A helical phenylalanine is the hub of the binding site on this target, a DUF3227 domain-containing protein from a Candidatus Bathyarchaeota archaeon. The binder is an antibody Fv, and aromatic side chains from both its heavy chain (HC) and its light chain (LC) gather around that ring. Every structure here, and every gain, loss or lack of change, comes from computation rather than measurement.

Target sequence: MTETEELFNNILIEAIDEGLLILSESGREVVYFHLHNFYGLKKEDIPKNLVTFLNCIRKIFGSGAFVIEKSIIRTLYKKIGLEFSEKEEYDFIKCLDALKEHFRKGL

Starting design: VH: DVQLVESGGGLVQPGGSRKLSCAASGFTFSSYEMHWVRQAPEMGLEWVAYINDAGDVTYYGDTVKGRFTISRDNPKNTLFLQMTSLRSEDTAMYYCARFDYNLLDYIYGMDYWGQGTSVTVSS VL: NIMLTQSPSSLAVSAGERVTMSCKSTQSLDFSPLGKAFLAWYQQKPGQSPKLLIYWASTRYSGVPDRFTGSGSGTDFTLTINSVQPEDLAVYYCHQLRRPFTFGGGTKLEIK

Modelled complex:
């Protein structure tokens, strides 16, 4: 893993951690427990397993997962210095892939 | 309603192989985690294997790890347990069980079990 | 691995009596963010498959009579049947939901 990729992944972990706080600290811990206990996914490994992460939060929260996804995206936009639009619809995986590529190019 | 039906048991020689099936109906099978649990004659319950809803994450009990493989065919609503290198201590009734951790239901348990299929490992 | 020890291994009581059985784990089953514990109880009647009785240590599954009460936290858990009925003849198992999802050895309840 390159130094740039590791840096982006750390920023993404921070954005996930902060973005999950819309659930409260207790709700965030529920997500991390389920990821580890049922999917074997540690927080540190989420950036390499985004589809698994997404599937887990959608299983836990159903249609409510969209709010969580958008919260993470919003947080990540701010951390990498991009302007977030509340009116746009975002595809979680495509958006994060695009932001990773943007981050790689801007370095 | 919710129904789980195991099949594929029977008499097997030591070192042999056997594939168990669990046919699911009455619920959206692809939305649920599944387990295999076994019970040797006159003994307690022993957890055997876990598979997540998508089928891409599996866990095994220490006594079967490396010999058993859990899998699922979601379009066909079927759960499987491929058993190899069978031993006499694998003789048991094998149950499939449904599990769900959806917050709306808050049920953290195996709420539906099949009737079981018997496997006897004997020379 | 988390081990579960149930006691007693068996007991016999008269109908109408109160029964208490124990499940002890080698590690805490508490999930402090929710104030709950990852412990379930199952009832297995003779010749039948297990049935979910209690989850979250103290929450009765749908259709379970209120004479069944689960309690405890940390490493110590109890199933109580306040007025045992003849149909409660069964083996009772505790089960923990942290990987690798282990069961207790069971408590066999007989009715005199």
């Amino acid at each position: 893993m390159t130094e740039t990729e590791e840096l982006f992944n750390n920023i993404l972990i921070e954005a996930i951690d902060e973005g999950l706080l819309i659930l409260s600290e207790s709700g965030r811990e529920v997500v991390y427990f389920h990821l580890h206990n049922f999917y074997g996914l540690k927080k540190e490994d989420i950036p390499k397993n985004l589809v698994t992460f997404l599937n887990c939060i959608r299983k836990i929260f159903g249609s409510g997962a969209f709010v969580i996804e958008k919260s993470i995206i919003r947080t990540l936009y701010k951390k990498i210095g991009l302007e977030f639009s509340e009116k746009e619809e975002y595809d979680f995986i495509k958006c994060l892939d695009a932001l990773k590529e943007h981050f790689r190019k801007g370095l | 309603d919710v129904q789980l039906v195991e099949s594929g048991g029977g008499l097997v020689q030591p070192g042999g192989s056997r594939k168990l099936s669990c046919a699911a109906s009455g619920f959206t099978f692809s939305s649920y985690e599944m387990h295999w649990v076994r019970q040797a004659p006159e003994m307690g319950l022993e957890w055997v294997a876990y598979i997540n809803d998508a089928g891409d994450v599996t866990y095994y009990g220490d006594t079967v790890k490396g010999r058993f493989t859990i899998s699922r065919d979601n379009p066909k609503n079927t759960l499987f347990l491929q058993m190899t290198s069978l031993r006499s201590e694998d003789t048991a009734m094998y149950y499939c069980a449904r599990f769900d951790y959806n917050l709306l239901d808050y049920i953290y348990g195996m709420d539906y079990w099949g009737q079981g299929t018997s496997v006897t490992v004997s020379s | 691995n988390i081990m579960l020890t149930q006691s007693p291994s068996s007991l016999a009581v008269s109908a109408g009596e109160r029964v208490t059985m124990s499940c002890k784990s080698t590690q805490s089953l508490d999930f402090s963010p929710l104030g709950k514990a990852f412990l379930a109880w199952y009832q297995q009647k003779p010749g039948q498959s297990p049935k979910l009785l209690i989850y979250w240590a103290s929450t009765r599954y749908s259709g379970v009579p209120d004479r069944f009460t689960g309690s405890g936290s940390g490493t110590d858990f109890t199933l109580t049947i306040n007025s045992v009925q003849p149909e409660d003849l069964a083996v009772y198992y505790c089960h923990q939901l942290r990987r690798p999802f282990t069961f207790g050895g069971g408590t066999k309840l007989e009715i005199k």

Numbering is sequential along each chain and follows no antibody scheme. In the starting model, the central ring, target Phe38, meets HC Tyr50, Phe99 and Tyr101 and LC Phe101. CDR-H2 lies against neighbouring target Tyr39, while HC Glu33 and Asp100 form salt bridges with target Lys59. CDR-L1 covers the target helix from Ser26 to Phe33, and CDR-L3 hydrogen-bonds to target Asn37.

## Variant 1: HC Tyr101→Phe

HC Tyr101→Phe, in CDR-H3, is predicted to be neutral. The tyrosine lies among target His34, Phe38, Lys59 and Ile60 and hydrogen-bonds to target Tyr39. Phenylalanine cannot make that bond and sits against target Val30, His34 and Ile60 instead. Nearby, HC Glu33 gains a hydrogen bond to target His34, while HC Ser31 loses one to target Lys59. Gains and losses appear to balance, and the starting design is retained.

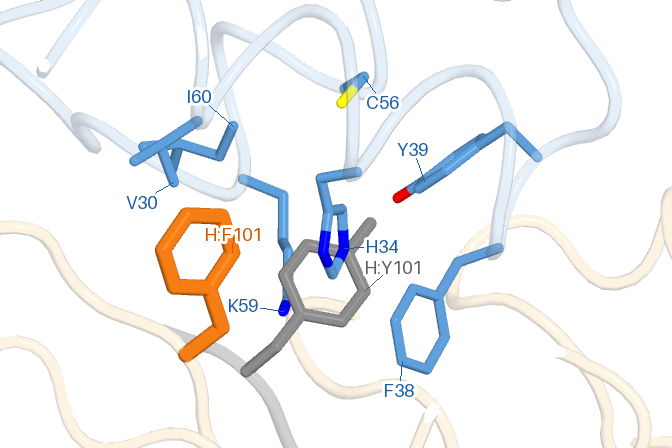
HC Tyr101→Phe near target Val30, His34, Phe38, Tyr39, Lys59 and Ile60, with the old side chain in gray, the new one in orange and target residues in blue. The close-ups each come from a single predicted structure, whose polar contacts are dashed; only those that persist from model to model count as bonds in the text.

## Variant 2: LC Phe38→Tyr

For LC Phe38→Tyr, in CDR-L1, no change in affinity is expected. Either ring rests against target Phe33, and the added hydroxyl finds no partner on the target. The edit is not kept.

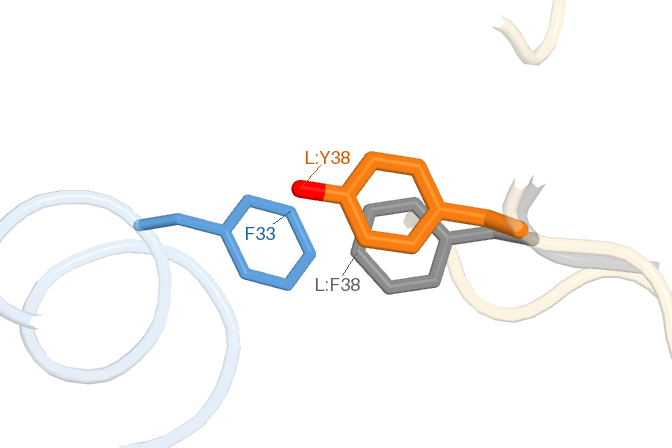
LC Phe38→Tyr beside target Phe33.

## Variant 3: HC Ser31→Asp

The predicted effect of HC Ser31→Asp, in CDR-H1, is negligible. This position hydrogen-bonds to target Lys59 through its backbone, which aspartate does equally well, and the new charge forms no salt bridge. Serine stays.

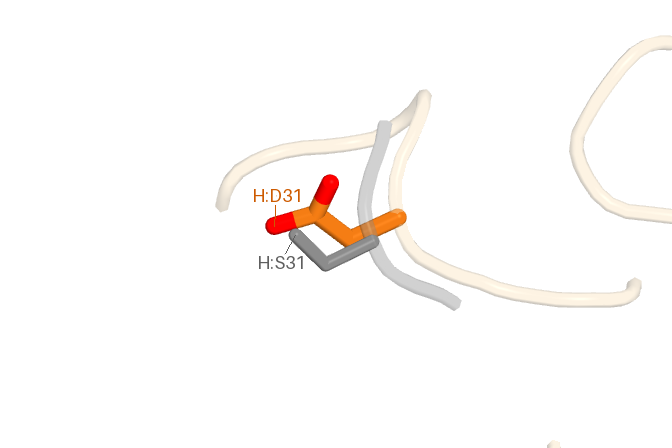
HC Ser31→Asp, with no target residue close enough to be drawn.

## Variant 4: HC Tyr101→Glu

With HC Tyr101→Glu, the Fv is predicted to bind more weakly, and the edit is dropped. The model cannot place this variant reliably, so its contacts are unknown. Glutamate probably fails to replace the broad ring that fills the space between target His34, Phe38 and Ile60, and partly burying a charge there would be costly even with target Lys59 nearby.

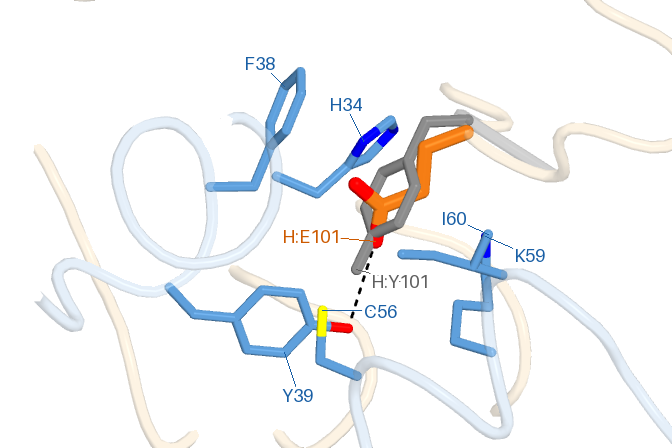
HC Tyr101→Glu with target His34, Phe38, Tyr39, Lys59 and Ile60.

## Variant 5: HC Tyr59→Pro/Tyr101→Phe

The pair HC Tyr59→Pro/Tyr101→Phe is predicted to be deleterious and is discarded. HC Tyr59, in CDR-H2, originally hydrogen-bonds to the backbone of target Gly40, but the variant's binding geometry is too uncertain for comparison. Because the phenylalanine edit alone is neutral on this background, proline is the likelier cause. It removes a ring and may distort the local backbone.

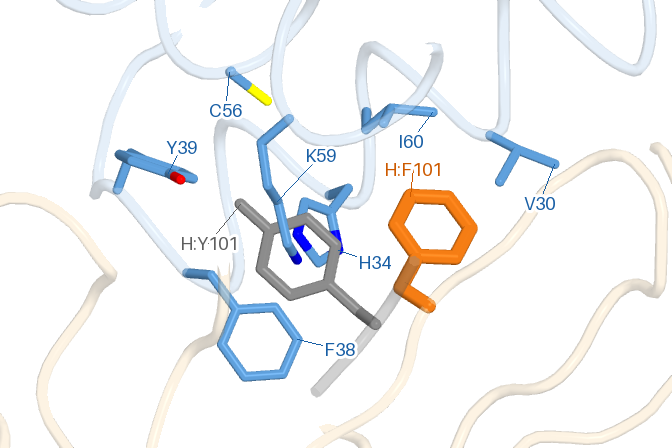
The HC Tyr101→Phe edit of this pair, with target Val30, His34, Phe38, Tyr39, Lys59 and Ile60.

## Variant 6: HC Tyr59→Phe

HC Tyr59→Phe is expected to enhance affinity, and the variant becomes the best design so far. The hydrogen bond to target Gly40 disappears, and the ring instead settles against target Phe38 and Gly40. Elsewhere, HC Leu103 gains a backbone-to-backbone hydrogen bond with target Ile60, and LC Arg99 gains a bond to the backbone of target Asn37. Nonpolar contact at this position seems to be worth more than the hydroxyl.

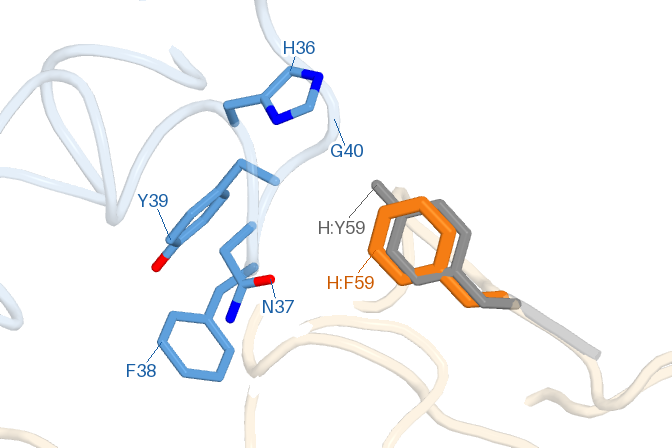
HC Tyr59→Phe next to target Asn37, Phe38, Tyr39 and Gly40.

## Variant 7: HC Ala54→Glu

HC Ala54→Glu, in CDR-H2, leaves predicted affinity about the same. Alanine only grazes target Asn55, whereas glutamate reaches it with a hydrogen bond. A bond at the rim may do little more than replace bonds to water. The edit is not adopted.

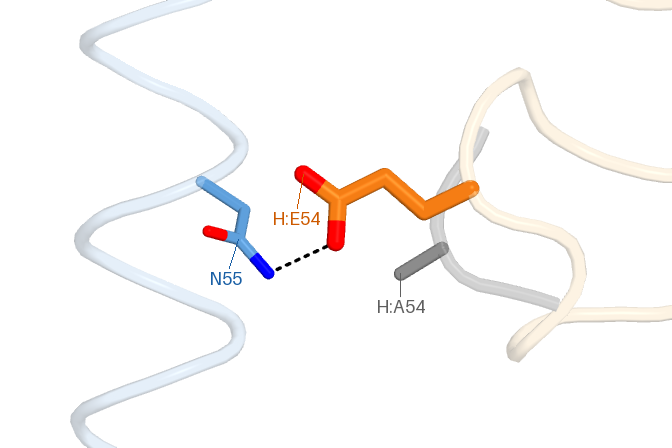
HC Ala54→Glu beside target Asn55.

## Variant 8: HC Tyr101→Phe

On the background carrying HC Phe59, the predicted effect of HC Tyr101→Phe is positive, and the edit is carried forward. The ring gives up its hydrogen bond to target Tyr39 and its contact with target Ile60, but stays against target His34, Phe38, Tyr39 and Lys59. In variant 1, where the edit is neutral, it loses touch with target Phe38 and Lys59. HC Phe59 may help hold the arrangement in which a purely nonpolar ring pays off, although the contacts do not establish this.

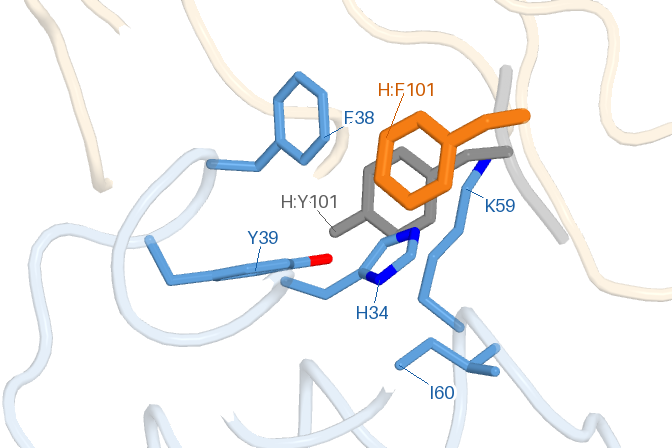
HC Tyr101→Phe among target His34, Phe38, Tyr39, Lys59 and Ile60.

## Variant 9: HC Asn102→Ser

A neutral effect is predicted for HC Asn102→Ser, in CDR-H3. In the best design so far, asparagine makes only glancing contact with target Lys59 and Ile60, and serine does the same. The design is left as it is.

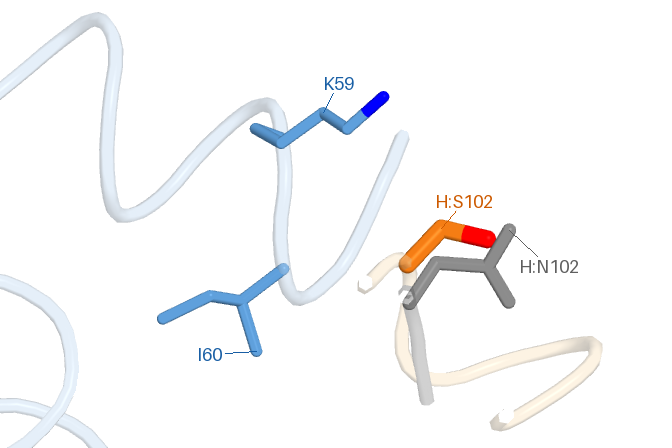
HC Asn102→Ser near target Lys59 and Ile60.

## Variant 10: LC Leu97→Met/Arg99→Asn

LC Leu97→Met/Arg99→Asn, in CDR-L3, is expected to reduce affinity sharply, and neither edit is kept. Beforehand, both positions hydrogen-bond to target Asn37 through their backbones, and the arginine side chain reaches the backbone of target His36 and Asn37. The variant yields no dependable model of the complex. Asparagine may be too short to take over from arginine, or methionine may disturb the loop, but the two effects cannot be separated.

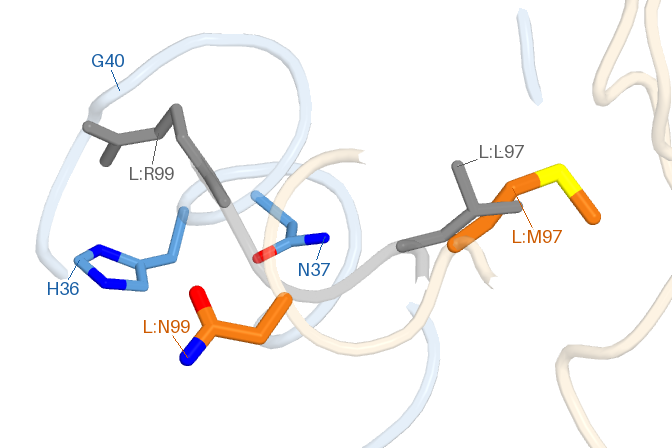
LC Leu97→Met/Arg99→Asn with target His36, Asn37 and Gly40.

## Variant 11: LC Arg98→Val

The Fv carrying LC Arg98→Val is much less likely to bind, by the model, and is rejected. The arginine merely brushes target Phe33 and Asn37, and the variant's position on the target is uncertain, so the contacts do not explain the size of the loss. A β-branched residue might reshape CDR-L3 between the positions that hold target Asn37.

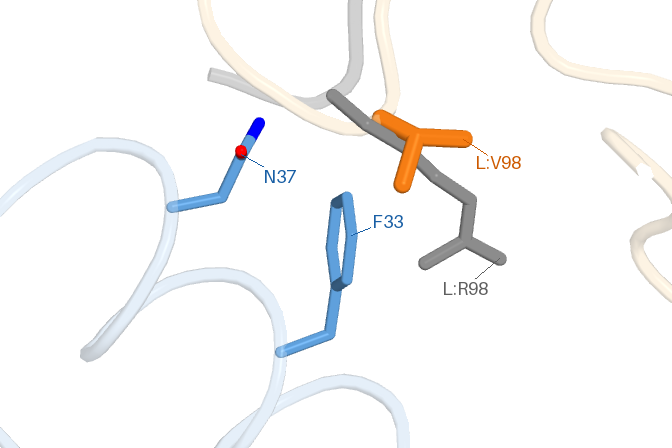
LC Arg98→Val, laid onto the earlier design's pose, with target Phe33 and Asn37.

## Variant 12: HC Asn52→Thr

HC Asn52→Thr, in CDR-H2, is predicted to be beneficial and joins the best design so far. Both residues lean on target Tyr39, and with threonine in place HC Asp56 gains a hydrogen bond to target Asn55. Threonine is compact and offers the ring a methyl group, which may let the loop sit more snugly.

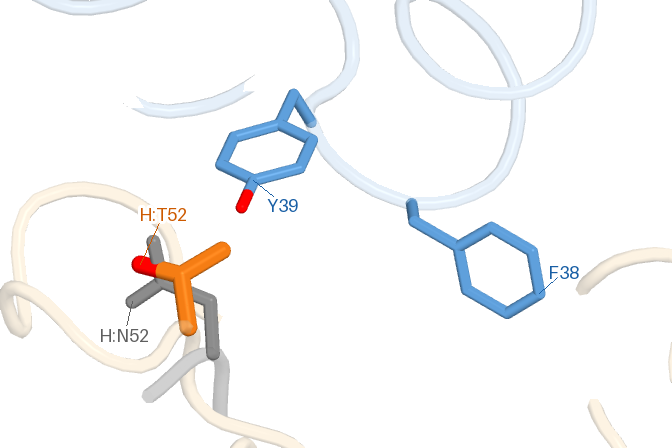
HC Asn52→Thr beside target Phe38 and Tyr39.

## Variant 13: HC Asp53→Glu/Asn102→Ser

With HC Asp53→Glu/Asn102→Ser, the Fv is predicted to bind more tightly, and both edits are carried forward. Glutamate keeps the aspartate's hydrogen bond to target Tyr39, and its longer chain also lies along that residue. Serine remains marginal to target Lys59 and Ile60, and HC Tyr108 loses a contact with target Phe38. The serine edit alone is neutral in variant 9, which points to glutamate as the source of the gain, though the backgrounds differ.

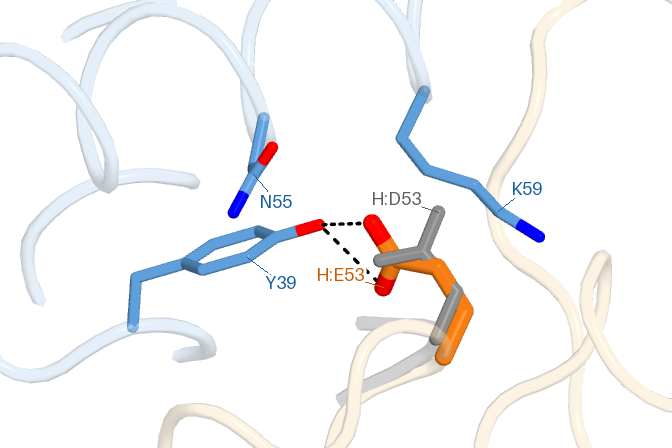
The HC Asp53→Glu edit of this pair, with target Tyr39, Asn55 and Lys59.

## Variant 14: HC Ser31→Asp

Repeated on the best design so far, HC Ser31→Asp is again predicted to be neutral and is set aside. The backbone hydrogen bond to target Lys59 persists with either residue, consistent with a side chain that contributes little to the interface.

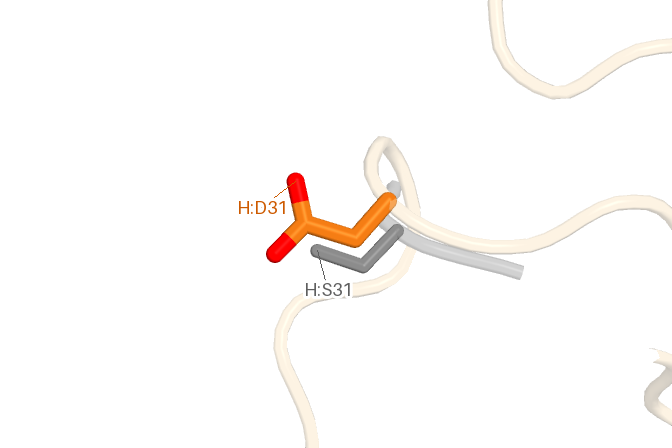
HC Ser31→Asp, with no target residue within drawing distance.

## Variant 15: HC Glu33→Pro

HC Glu33→Pro, in CDR-H1, is expected to enhance affinity and is adopted. Glutamate both touches target Lys59 and forms a salt bridge with it, whereas proline keeps only the nonpolar contact. HC Phe101 also loses a contact with target Ile60 that is present in the preceding model. These losses do not account for a gain. Proline may stiffen the loop or avoid the cost of burying a carboxylate, with HC Asp100 still available to pair with the lysine.

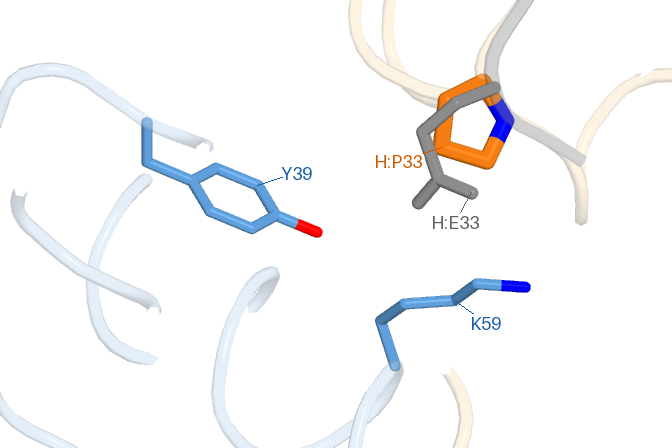
HC Glu33→Pro near target Tyr39 and Lys59.

## Variant 16: HC Thr52→Leu

The predicted effect of HC Thr52→Leu is strongly negative, so threonine stays. Leucine still touches target Tyr39, but its neighbours lose their hold: HC Pro33 on target Lys59, HC Val57 on target Tyr39 and HC Phe59 on target Phe38. The bulkier side chain probably wedges the surfaces apart. Together with variant 12, this suggests that fit matters more here than hydrophobicity alone.

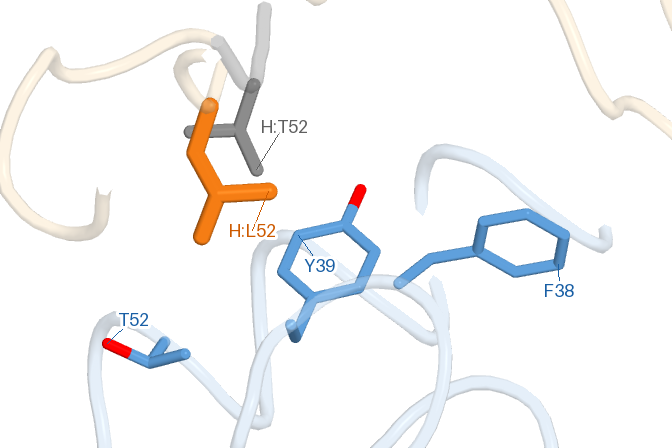
HC Thr52→Leu with target Phe38, Tyr39 and Thr52.

## Variant 17: LC Leu34→Ile

LC Leu34→Ile, in CDR-L1, makes no appreciable difference to predicted binding. Both isomers cover target Val30, a hydrophobic contact that seems tolerant of this change in branching. Leucine is retained.

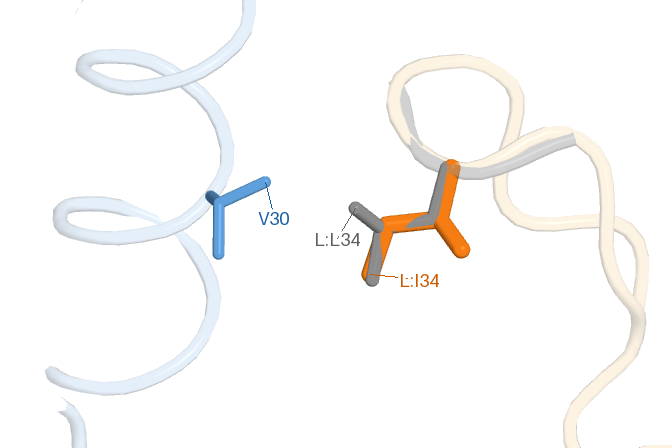
LC Leu34→Ile against target Val30.

## The final design

The best design overall is variant 15, which carries HC Glu33→Pro/Asn52→Thr/Asp53→Glu/Tyr59→Phe/Tyr101→Phe/Asn102→Ser and an unchanged LC. It is predicted to bind far more tightly than the starting design, and its interface is modelled with confidence.

Final design: VH: DVQLVESGGGLVQPGGSRKLSCAASGFTFSSYPMHWVRQAPEMGLEWVAYITEAGDVTFYGDTVKGRFTISRDNPKNTLFLQMTSLRSEDTAMYYCARFDFSLLDYIYGMDYWGQGTSVTVSS VL: NIMLTQSPSSLAVSAGERVTMSCKSTQSLDFSPLGKAFLAWYQQKPGQSPKLLIYWASTRYSGVPDRFTGSGSGTDFTLTINSVQPEDLAVYYCHQLRRPFTFGGGTKLEIK

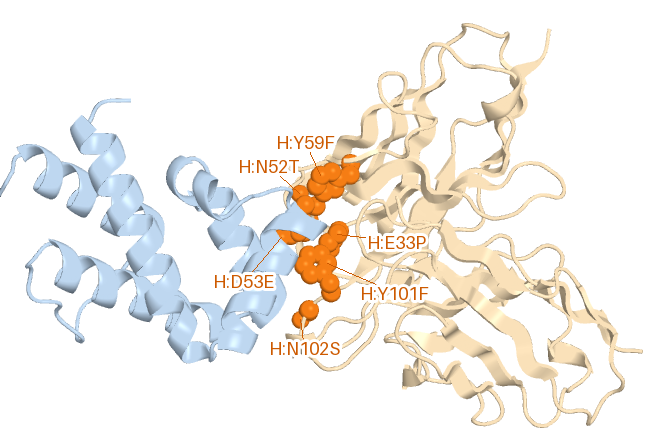
The whole final complex, with the target in pale blue, the binder in pale orange and the side chains that differ from the start as orange spheres.

## What the predictions favor

The predictions favor an aromatic, largely nonpolar surface around target Phe38 and Tyr39. HC Tyr50 and Phe99 and LC Phe101 supply it from the outset. Phenylalanine is preferred at HC 59 and, once that is in place, at HC 101. Target Tyr39 is best served by a compact threonine at HC 52 and, probably, by glutamate at HC 53, which both hydrogen-bonds to it and lies along it. At target Lys59, a salt bridge from HC Asp100 with proline at HC 33 is favored over a pair of acidic partners.

Hydrophobic side chains cover the flanks, with HC Leu103 and Leu104 at target Phe61 and CDR-L1 at target Val30 and Phe33. The conservative swaps at LC 34 and 38, like the polar edits at HC 31, 54 and 102, bring no predicted gain on their own.

The predictions argue against glutamate at HC 101, leucine's bulk at HC 52 and, probably, proline at HC 59. They also favor leaving LC Leu97, Arg98 and Arg99 intact, since this stretch holds target Asn37 and both variants that alter it are expected to lose much of their affinity.